The target is a PepSY domain-containing protein from Cyanophyceae.

Target sequence: MSNPSSPTSATSAPEVGTPVDRLSDFVGARAGQAENAIQERGYRFVKADNSSGDAVYSYWQEIDTQYCVVIRTAEGRYDSIIYNGAAGNCQP

Starting antibody Fv, with heavy and light chains each numbered sequentially: VH: EVKLVESGGDLVKPGGSLKLSCAASGFTVSDYTMSWVRQTPDKRLEWVATIYRGGGRTYYPDSVKGRFTISRDNAKNTLYLQIDSLKSEDTAIYFCARNNLNKGMEYWGQGTSVTVSS VL: DIVMTQSPATLSVTPGDRVSLSCRASQTILAFLHWYQQKSHESPRLLIKFASTLMSGIPSRFSGSGSGSDFTLSINSVEPEDVGVYYCQNDYRFPYTFGGGTKLEIK

Structure prediction before any mutation:
């Protein structure tokens, strides 16, 4: 069951790595300035991973589809915003 | 038009030092993340240094950390790689590259050849 | 370090064949995987970023797929100009390691 709250037939998530068109204008934006705007567009923060040393990977759930989104932040700016598959891919 | 031209490759003895240059045109080096990648004689590619745009934080793999130093000179629009304590395994063609933000290496120079031989 | 393993080492094909090149990462790298083509006596050329996004100017016969630790570069119908070595690269965390390459050649 890929979309438990969906009223329609299950649809497959966009291919992992696909740019999130609804957030494409935030690529290059300062991370601290865009966070509220991202939430207002229907994304819920799930977790962040700082372990790489040169980038932060934050995981966001797209509320209307339940898809997982990964935002990479480097040097204080979002450098990629891509789909990471179904909701389970955002879980620890 | 984006162009990258490496120079400074040479034949050197183990333990020696060399400074490679990468002259950039068509863009300002400090506005972009820049990298050095080497290709060894067996055709394998190895990333060896990155300098981030703006503040210029640098990163290196353990194989070269402490021996290699990436830097740039904004007045000359030139990227550098200082390579010290050279070893035979440093023999390679050295490419400079411009990253697309932190994405892959979109623009590459033609490379400069370093040979470390006793 | 993340080890990138490419297979096969060499792929000999006839023009028009559909081919698939494999790249495996030793741990998950999500979709932070890039593909490069290097033709003889040339510098590498970025073909595909983030596993599946084709770079501008790259022919549509090229495509990429996969995520996590298993990735595939596909060429729908090989052309003679596609001869070269194809490399995958981890862009998830440093060191940004490359695979050993797959050499594509025409029989």
């Amino acid at each position: 069951m890929s979309n438990p709250s969906s009223p329609t037939s299950a649809t497959s998530a966009p291919e992992v790595g696909t740019p999130v068109d609804r957030l494409s204008d935030f690529v290059g934006a300062r991370a601290g300035q865009a966070e509220n705007a991202i939430q207002e567009r229907g994304y819920r923060f799930v977790k962040a991973d700082n372990s790489s040393g040169d980038a932060v990977y934050s995981y966001w759930q797209e509320i209307d589809t339940q898809y997982c989104v990964v935002i990479r932040t480097a040097e204080g700016r979002y450098d990629s915003i891509i789909y990471n598959g179904a909701a389970g891919n955002c879980q620890p | 038009e984006v162009k990258l031209v490496e120079s400074g490759g040479d034949l050197v003895k183990p333990g020696g030092s060399l400074k490679l240059s990468c002259a950039a045109s068509g863009f300002t080096v400090s506005d972009y993340t820049m990298s050095w990648v080497r290709q060894t004689p067996d055709k394998r590619l190895e990333w060896v240094a990155t300098i981030y745009r703006g503040g210029g934080r640098t990163y290196y793999p353990d194989s070269v950390k402490g021996r290699f130093t990436i830097s740039r000179d904004n007045a000359k629009n030139t990227l550098y790689l200082q390579i010290d304590s050279l070893k035979s395994e440093d023999t390679a063609i050295y490419f400079c590259a411009r990253n697309n933000l932190n994405k892959g290496m979109e623009y590459w120079g033609q490379g400069t050849s370093v040979t470390v031989s006793s | 370090d993340i080890v990138m393993t490419q297979s096969p080492a060499t792929l000999s094909v006839t023009p028009g064949d559909r081919v698939s090149l494999s790249c495996r990462a030793s741990q998950t790298i999500l979709a932070f995987l890039h593909w490069y083509q290097q033709k003889s006596h040339e510098s590498p050329r970025l073909l595909i970023k983030f596993a599946s996004t084709l770079m501008s100017g790259i022919p549509s016969r090229f495509s990429g797929s996969g995520s996590g630790s298993d990735f595939t570069l596909s060429i729908n119908s090989v052309e003679p100009e596609d001869v070269g070595v194809y490399y995958c690269q981890n862009d998830y965390r440093f060191p940004y390691t490359f695979g050993g390459g797959t050499k594509l050649e025409i029989k």

Every gain, loss and unchanged result below, like every structure, is a computational estimate rather than a measurement.

## Step 1: heavy 52 and light 91

What does heavy Y52L + light D91E do? Heavy Y52 rests against target E75, while light D91 holds target R72 through a salt bridge and a backbone hydrogen bond.

The variant is predicted to bind far worse, so the starting design remains the reference, the best so far. No reliable pose emerges. Losing the ring or lengthening the acid may spoil the fit, but the effects cannot be separated.

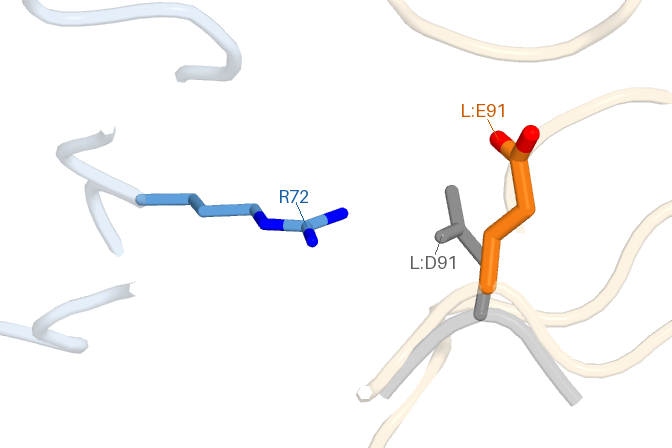
Light D91E beside target R72, with the old side chain gray, the new one orange and target residues blue. Each close-up shows one of several predicted models, with close polar atoms joined by dashes; the discussion ignores those that don't recur across predictions.

## Step 2: two aspartates

How does light S52D + Y92D fare? Light S52 touches target E15, and light Y92 lies against target Y57, sharing a backbone hydrogen bond with it.

The pair is computed to be highly unfavorable and is dropped. The antibody cannot be placed with confidence. One plausible cause is repulsion, since the new acids would sit near target E15 and D49.

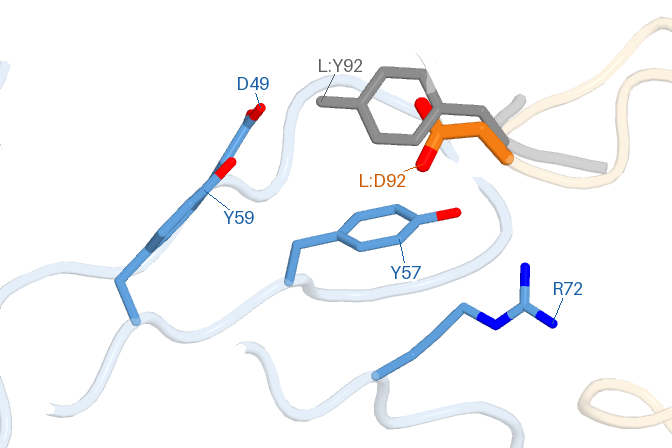
Light Y92D, laid onto the reference pose, with target D49, Y57, Y59 and R72.

## Step 3: heavy 103 and light 30

What follows from heavy K103R + light L30I? Heavy K103 only grazes target R72 and D79, and light L30 contacts target V70.

This design is predicted to bind better and becomes the reference. Heavy R103 forms salt bridges with target D54 and D79 and lies against target R72 despite their like charges. Heavy L101 replaces heavy N102 against target D79, while light I30 makes only faint contacts. Arginine's broad charged group, spanning both acids, is the likelier source of the gain, though neither mutation is tested alone.

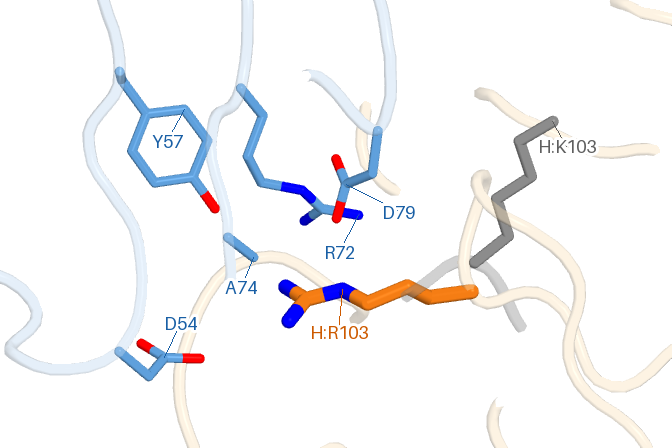
Heavy K103R among target D54, Y57, R72, A74 and D79.

## Step 4: heavy 102 and light 52

What is the effect of heavy N102Y + light S52H? Heavy N102 brushes target R72, D79 and S80, and light S52 now just skims the target loop from E15 to T18.

By the score the two designs are about level, and the reference stays. Light H52 meets target E15 and hydrogen-bonds to the backbone of target V16, while heavy Y102 remains peripheral. Heavy L101 and light F50 lose some packing, which may cancel the gain.

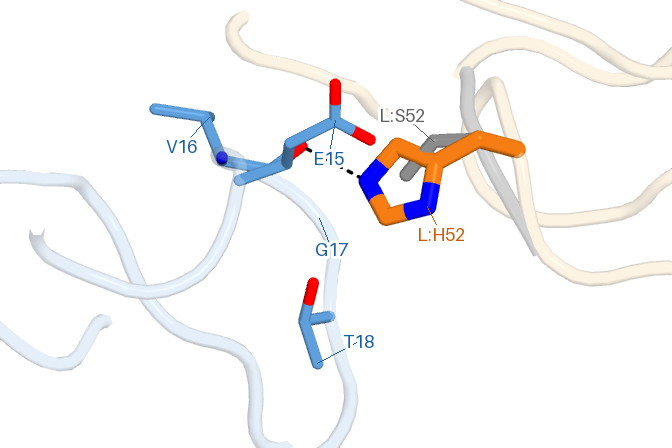
Light S52H beside target E15, V16, G17 and T18.

## Step 5: a lysine and a phenylalanine

Where does heavy Y52K + light I30F lead? Heavy Y52 leans on target E75, and light I30 lightly touches target V16, Y59, V70 and N84.

The result is far inferior by the score and is discarded. With no dependable pose, contacts cannot explain it. Lysine may be a poor substitute for the ring even beside an acid, or phenylalanine may be too bulky.

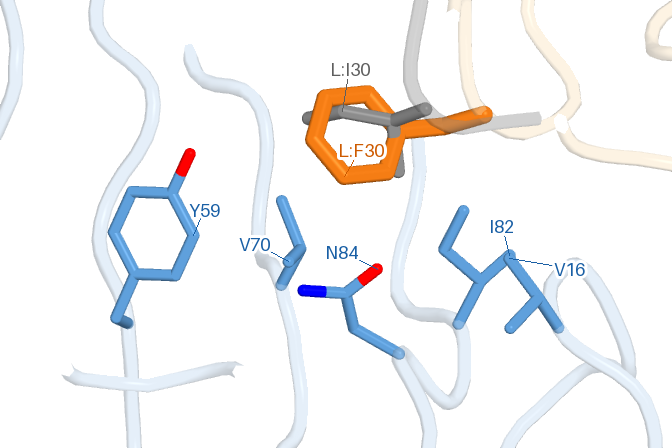
Light I30F with target V16, Y59, V70, I82 and N84.

## Step 6: heavy 57 and light 92

How does heavy R57K + light Y92N compare? Heavy R57 forms a salt bridge with target E75, and light Y92 has both packing and a backbone hydrogen bond with target Y57.

The change is computed to be roughly neutral and is not kept. Heavy K57 touches target E75 without the salt bridge. Light N92 retains the backbone bond, and light I30 now packs against target Y57, perhaps making up for the missing ring.

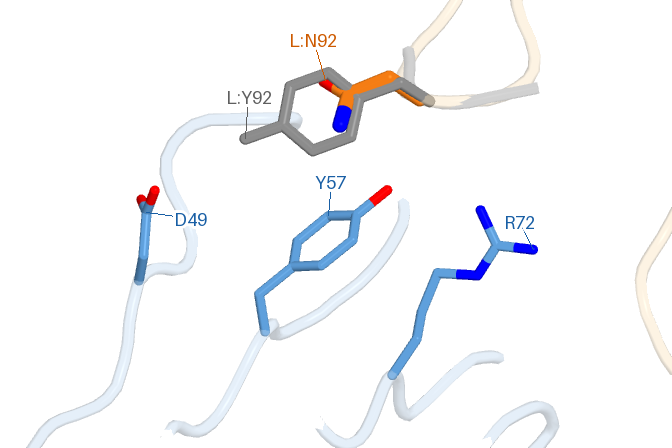
Light Y92N near target D49, Y57 and R72.

## Step 7: proline at light 52

What does light S52P do alone? The serine has only glancing contact with target E15, V16, G17 and T18.

The mutation is computed to be favorable and joins the reference. Light P52 fits against target E15, G17 and T18, and heavy L101 gains contact with target G28. Here the credit belongs to a single mutation. Proline's compact ring probably matches this target loop, and it may also steady the antibody's backbone.

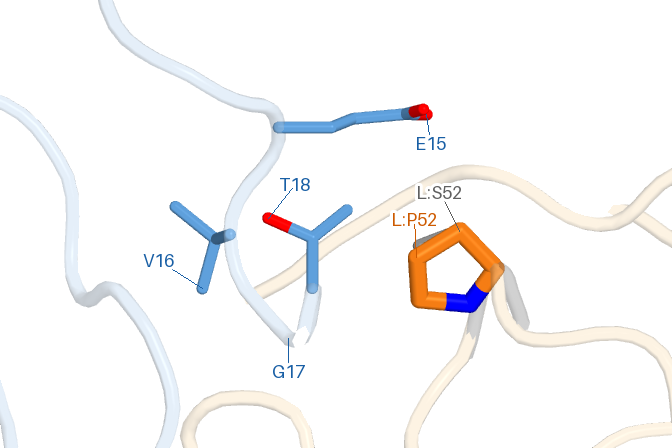
Light S52P alongside target E15, V16, G17 and T18.

## Step 8: heavy 103 and light 52

What happens with heavy R103D + light P52R? In this reference, heavy R103 pairs with target D54 and lies along target R72, while light P52 contacts target E15, G17 and T18.

Predicted binding is far worse, so the reference holds. Heavy D103 scarcely reaches target R72 and has no salt bridge. Light R52 still covers target E15 to G17 and hydrogen-bonds to the V16 backbone. Suspicion therefore falls on placing an acid near target D54 and D79.

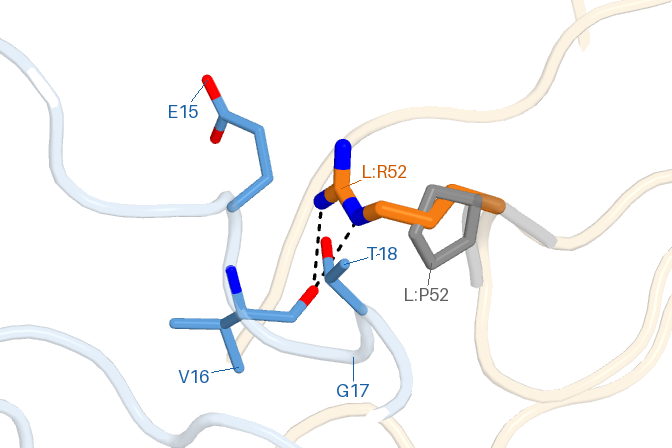
Light P52R next to target E15, V16, G17 and T18.

## Step 9: light 53 and 93

How does the design respond to light T53Y + R93T? Light T53 skims target G17, T18 and P19. Light R93 forms a salt bridge with target D49, hydrogen-bonds to target S51 and touches target S52.

The variant is inferior by the score and is set aside. Light Y53 finds no lasting contact, and light T93 offers only a hydrogen bond to the backbone of target S52. The lost charge pair is a likely cost.

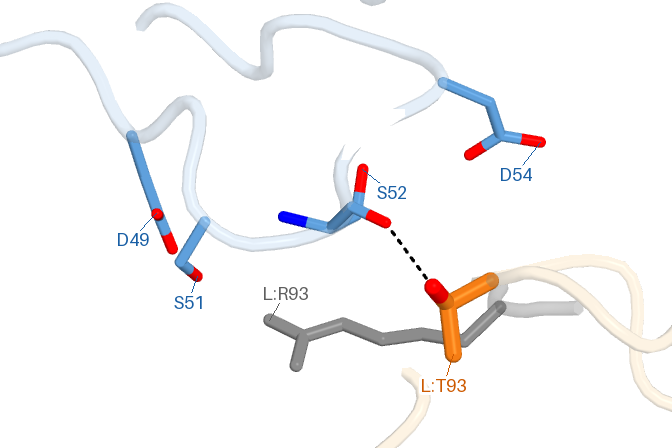
Light R93T with target D49, S51, S52 and D54.

## Step 10: heavy 104 and light 92

What comes of heavy G104V + light Y92F? Heavy G104 has no stable contact with the target, and light Y92 still engages target Y57.

The pair is superior by the score, giving a new reference. Light F92 preserves the packing and backbone bond with target Y57, so the hydroxyl seems dispensable. Heavy V104 makes no stable target contact either. Light I30 gains target Y59, while heavy L101 loses its packing with target V27 and G28. These contacts do not clearly explain the gain, though valine might shape the heavy loop.

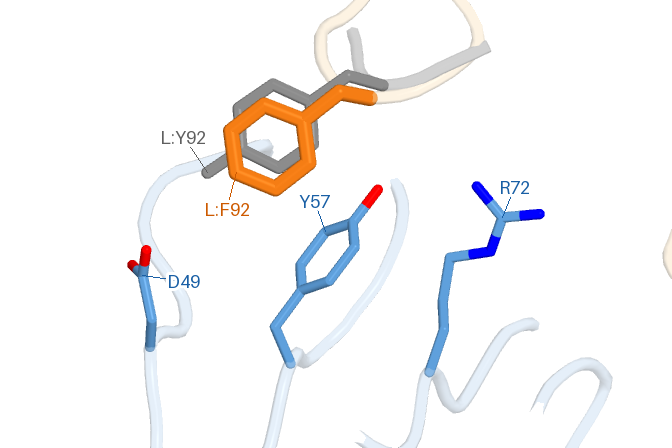
Light Y92F beside target D49, Y57 and R72.

## Step 11: heavy 103 and light 53

How does heavy R103Y + light T53I turn out? Heavy R103 bridges target D54 and D79 beside target R72, and light T53 grazes target G17 to P19.

It is predicted to bind far worse and is not adopted. Heavy Y103 hydrogen-bonds to target D54 and contacts target R72, A74 and D79, while light I53 reaches target P19. The added packing apparently cannot replace the salt bridges and the backbone bond from heavy N102 to target R72, which also disappears.

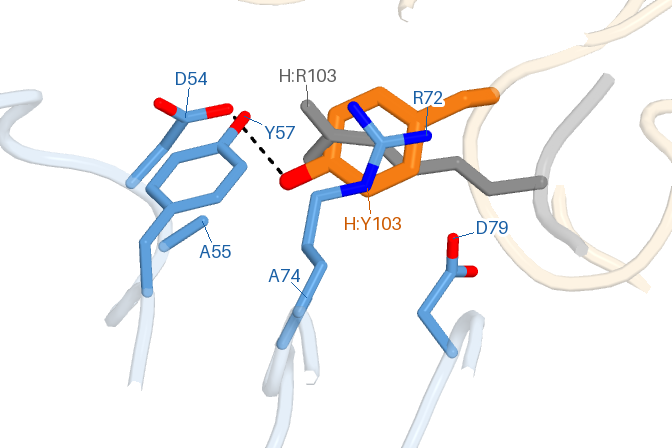
Heavy R103Y among target D54, A55, Y57, R72, A74 and D79.

## Step 12: a histidine and a valine

What results from heavy Y52H + light I30V? Heavy Y52 rests on target A74 and E75, and light I30 on target Y59.

The combination is computed to be unfavorable, leaving the reference in place. Heavy H52 and T33 hydrogen-bond to target E75, but heavy R57 and Y59 lose their bonds to it. Light V30 hardly reaches target Y59. Either the rearranged polar network or the looser packing could be responsible.

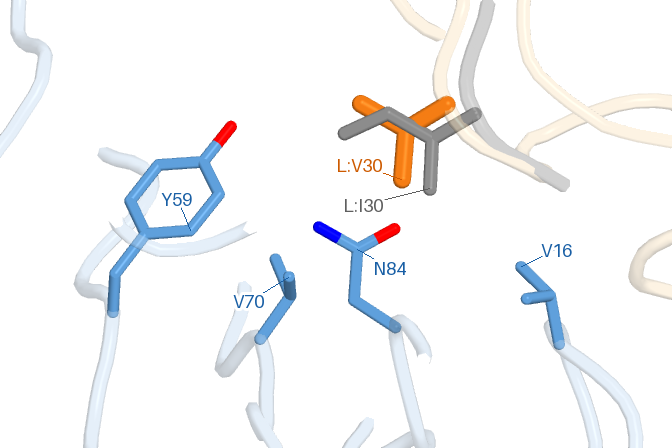
Light I30V near target V16, Y59, V70 and N84.

## Step 13: heavy 53 and light 50

What does heavy R53M + light F50W change? Heavy R53 sits near the similarly charged target R77, and light F50 covers target G17, S80 and I82.

This variant is predicted to bind worse and is dropped. Heavy M53 has no persistent contact. Light W50 adds target P19, but light I30 loses target Y59 and light F32 loses target V70. The larger ring may unsettle its neighbors, and removing a like charge does not guarantee a gain.

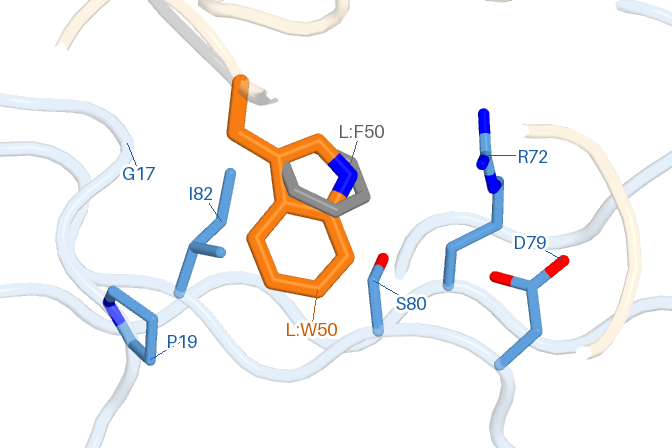
Light F50W with target G17, P19, R72, D79, S80 and I82.

## Step 14: heavy 101 and light 52

How does heavy L101K + light P52R fare? Heavy L101 brushes target V27 and D79, and light P52 lies against target E15 and G17.

Predicted binding is about the same, and the reference is retained. Heavy K101 stays marginal, light R52 touches target E15 and again bonds to the target V16 backbone, and heavy R103 loses its bridge to target D79. Since light P52R is tolerated here, heavy R103D probably drives the loss in step 8.

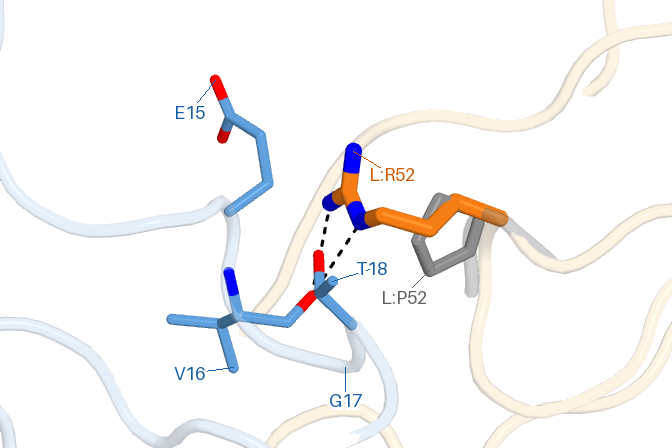
Light P52R alongside target E15, V16, G17 and T18.

## Step 15: light 31 and 93

What is the effect of light A31I + R93S? Light A31 touches target V16, while light R93 pairs with target D49 and contacts target S52.

By the score the variant is far inferior, and it is discarded. Light I31 spreads over target V16, G17 and I82, while light S93 keeps only target S52. Contacts also shift around target E75, where heavy R53 replaces heavy R57. The missing bridge to target D49 echoes step 9, and the bulkier isoleucine may nudge the whole interface.

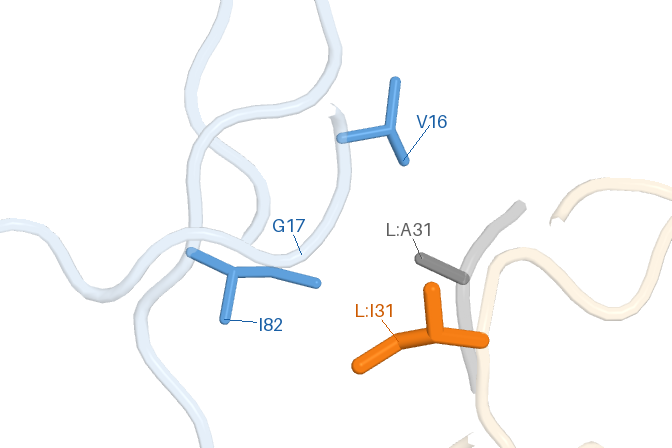
Light A31I beside target V16, G17 and I82.

## Step 16: heavy 52 and 103

What follows from heavy Y52R + R103P? Heavy Y52 contacts target A74 and E75, and heavy R103 bridges target D54 and D79.

The pair is computed to be unfavorable and is not kept. Heavy R52 forms salt bridges with target D54 and E75. Heavy P103 merely rests on target R72, to which heavy N102 loses its backbone bond. The relocated positive charge may compensate only partly for the lost arginine.

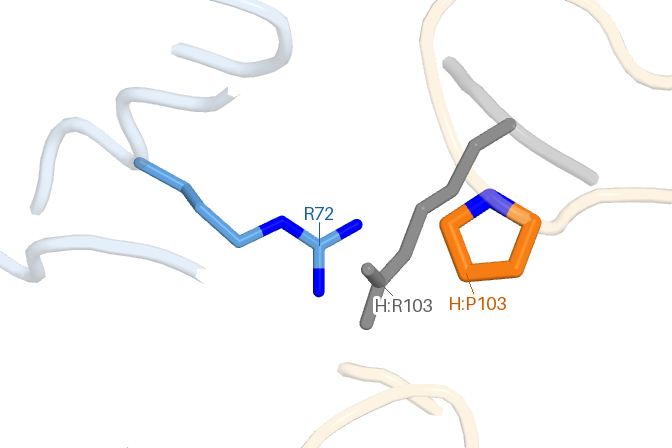
Heavy R103P beside target R72, with the old binder laid onto the new pose.

## What the target wants

The best design is the reference from step 10, which is predicted to bind far better than the start and has a confidently modelled interface. It carries heavy K103R + G104V and light L30I + S52P + Y92F.

Final sequence: VH: EVKLVESGGDLVKPGGSLKLSCAASGFTVSDYTMSWVRQTPDKRLEWVATIYRGGGRTYYPDSVKGRFTISRDNAKNTLYLQIDSLKSEDTAIYFCARNNLNRVMEYWGQGTSVTVSS VL: DIVMTQSPATLSVTPGDRVSLSCRASQTIIAFLHWYQQKSHESPRLLIKFAPTLMSGIPSRFSGSGSGSDFTLSINSVEPEDVGVYYCQNDFRFPYTFGGGTKLEIK

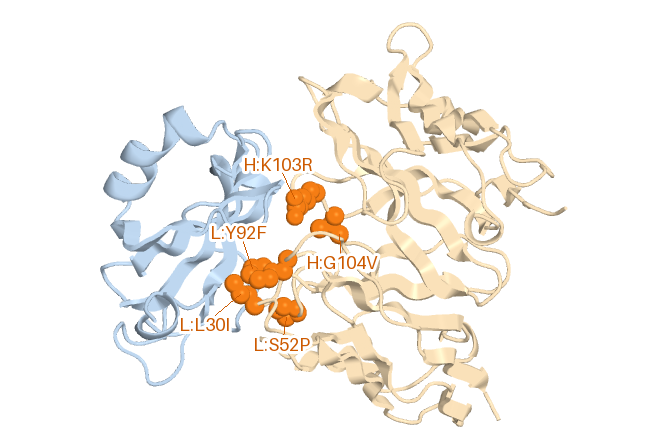
The final complex, with the target pale blue, the binder pale orange and side chains that differ from the start as orange spheres.

The predictions favor positive side chains that reach the target's acids: arginine at heavy 103 for target D54 and D79, and at light 93 for target D49. They also favor keeping tyrosine at heavy 52 against target A74 and E75, and aspartate at light 91 opposite target R72. The salt bridge from heavy R57 appears more dispensable.

The light chain supplies most of the nonpolar contact. Here the predictions favor phenylalanine at light 50 and 92, alongside the unvaried light F32, over the target strands bearing Y57, V70 and I82. They also favor isoleucine at light 30 by target Y59, alanine at light 31 by target V16, and proline at light 52 against the target's E15 loop. Valine at heavy 104 is retained without a clear role.

They disfavor designs that put acids near acidic target patches, remove heavy Y52, heavy R103 or light R93, or add bulk at light 30, 31 or 50, even when new contacts appear. Only light S52P is tested alone, so the other preferences are inferences from paired mutations.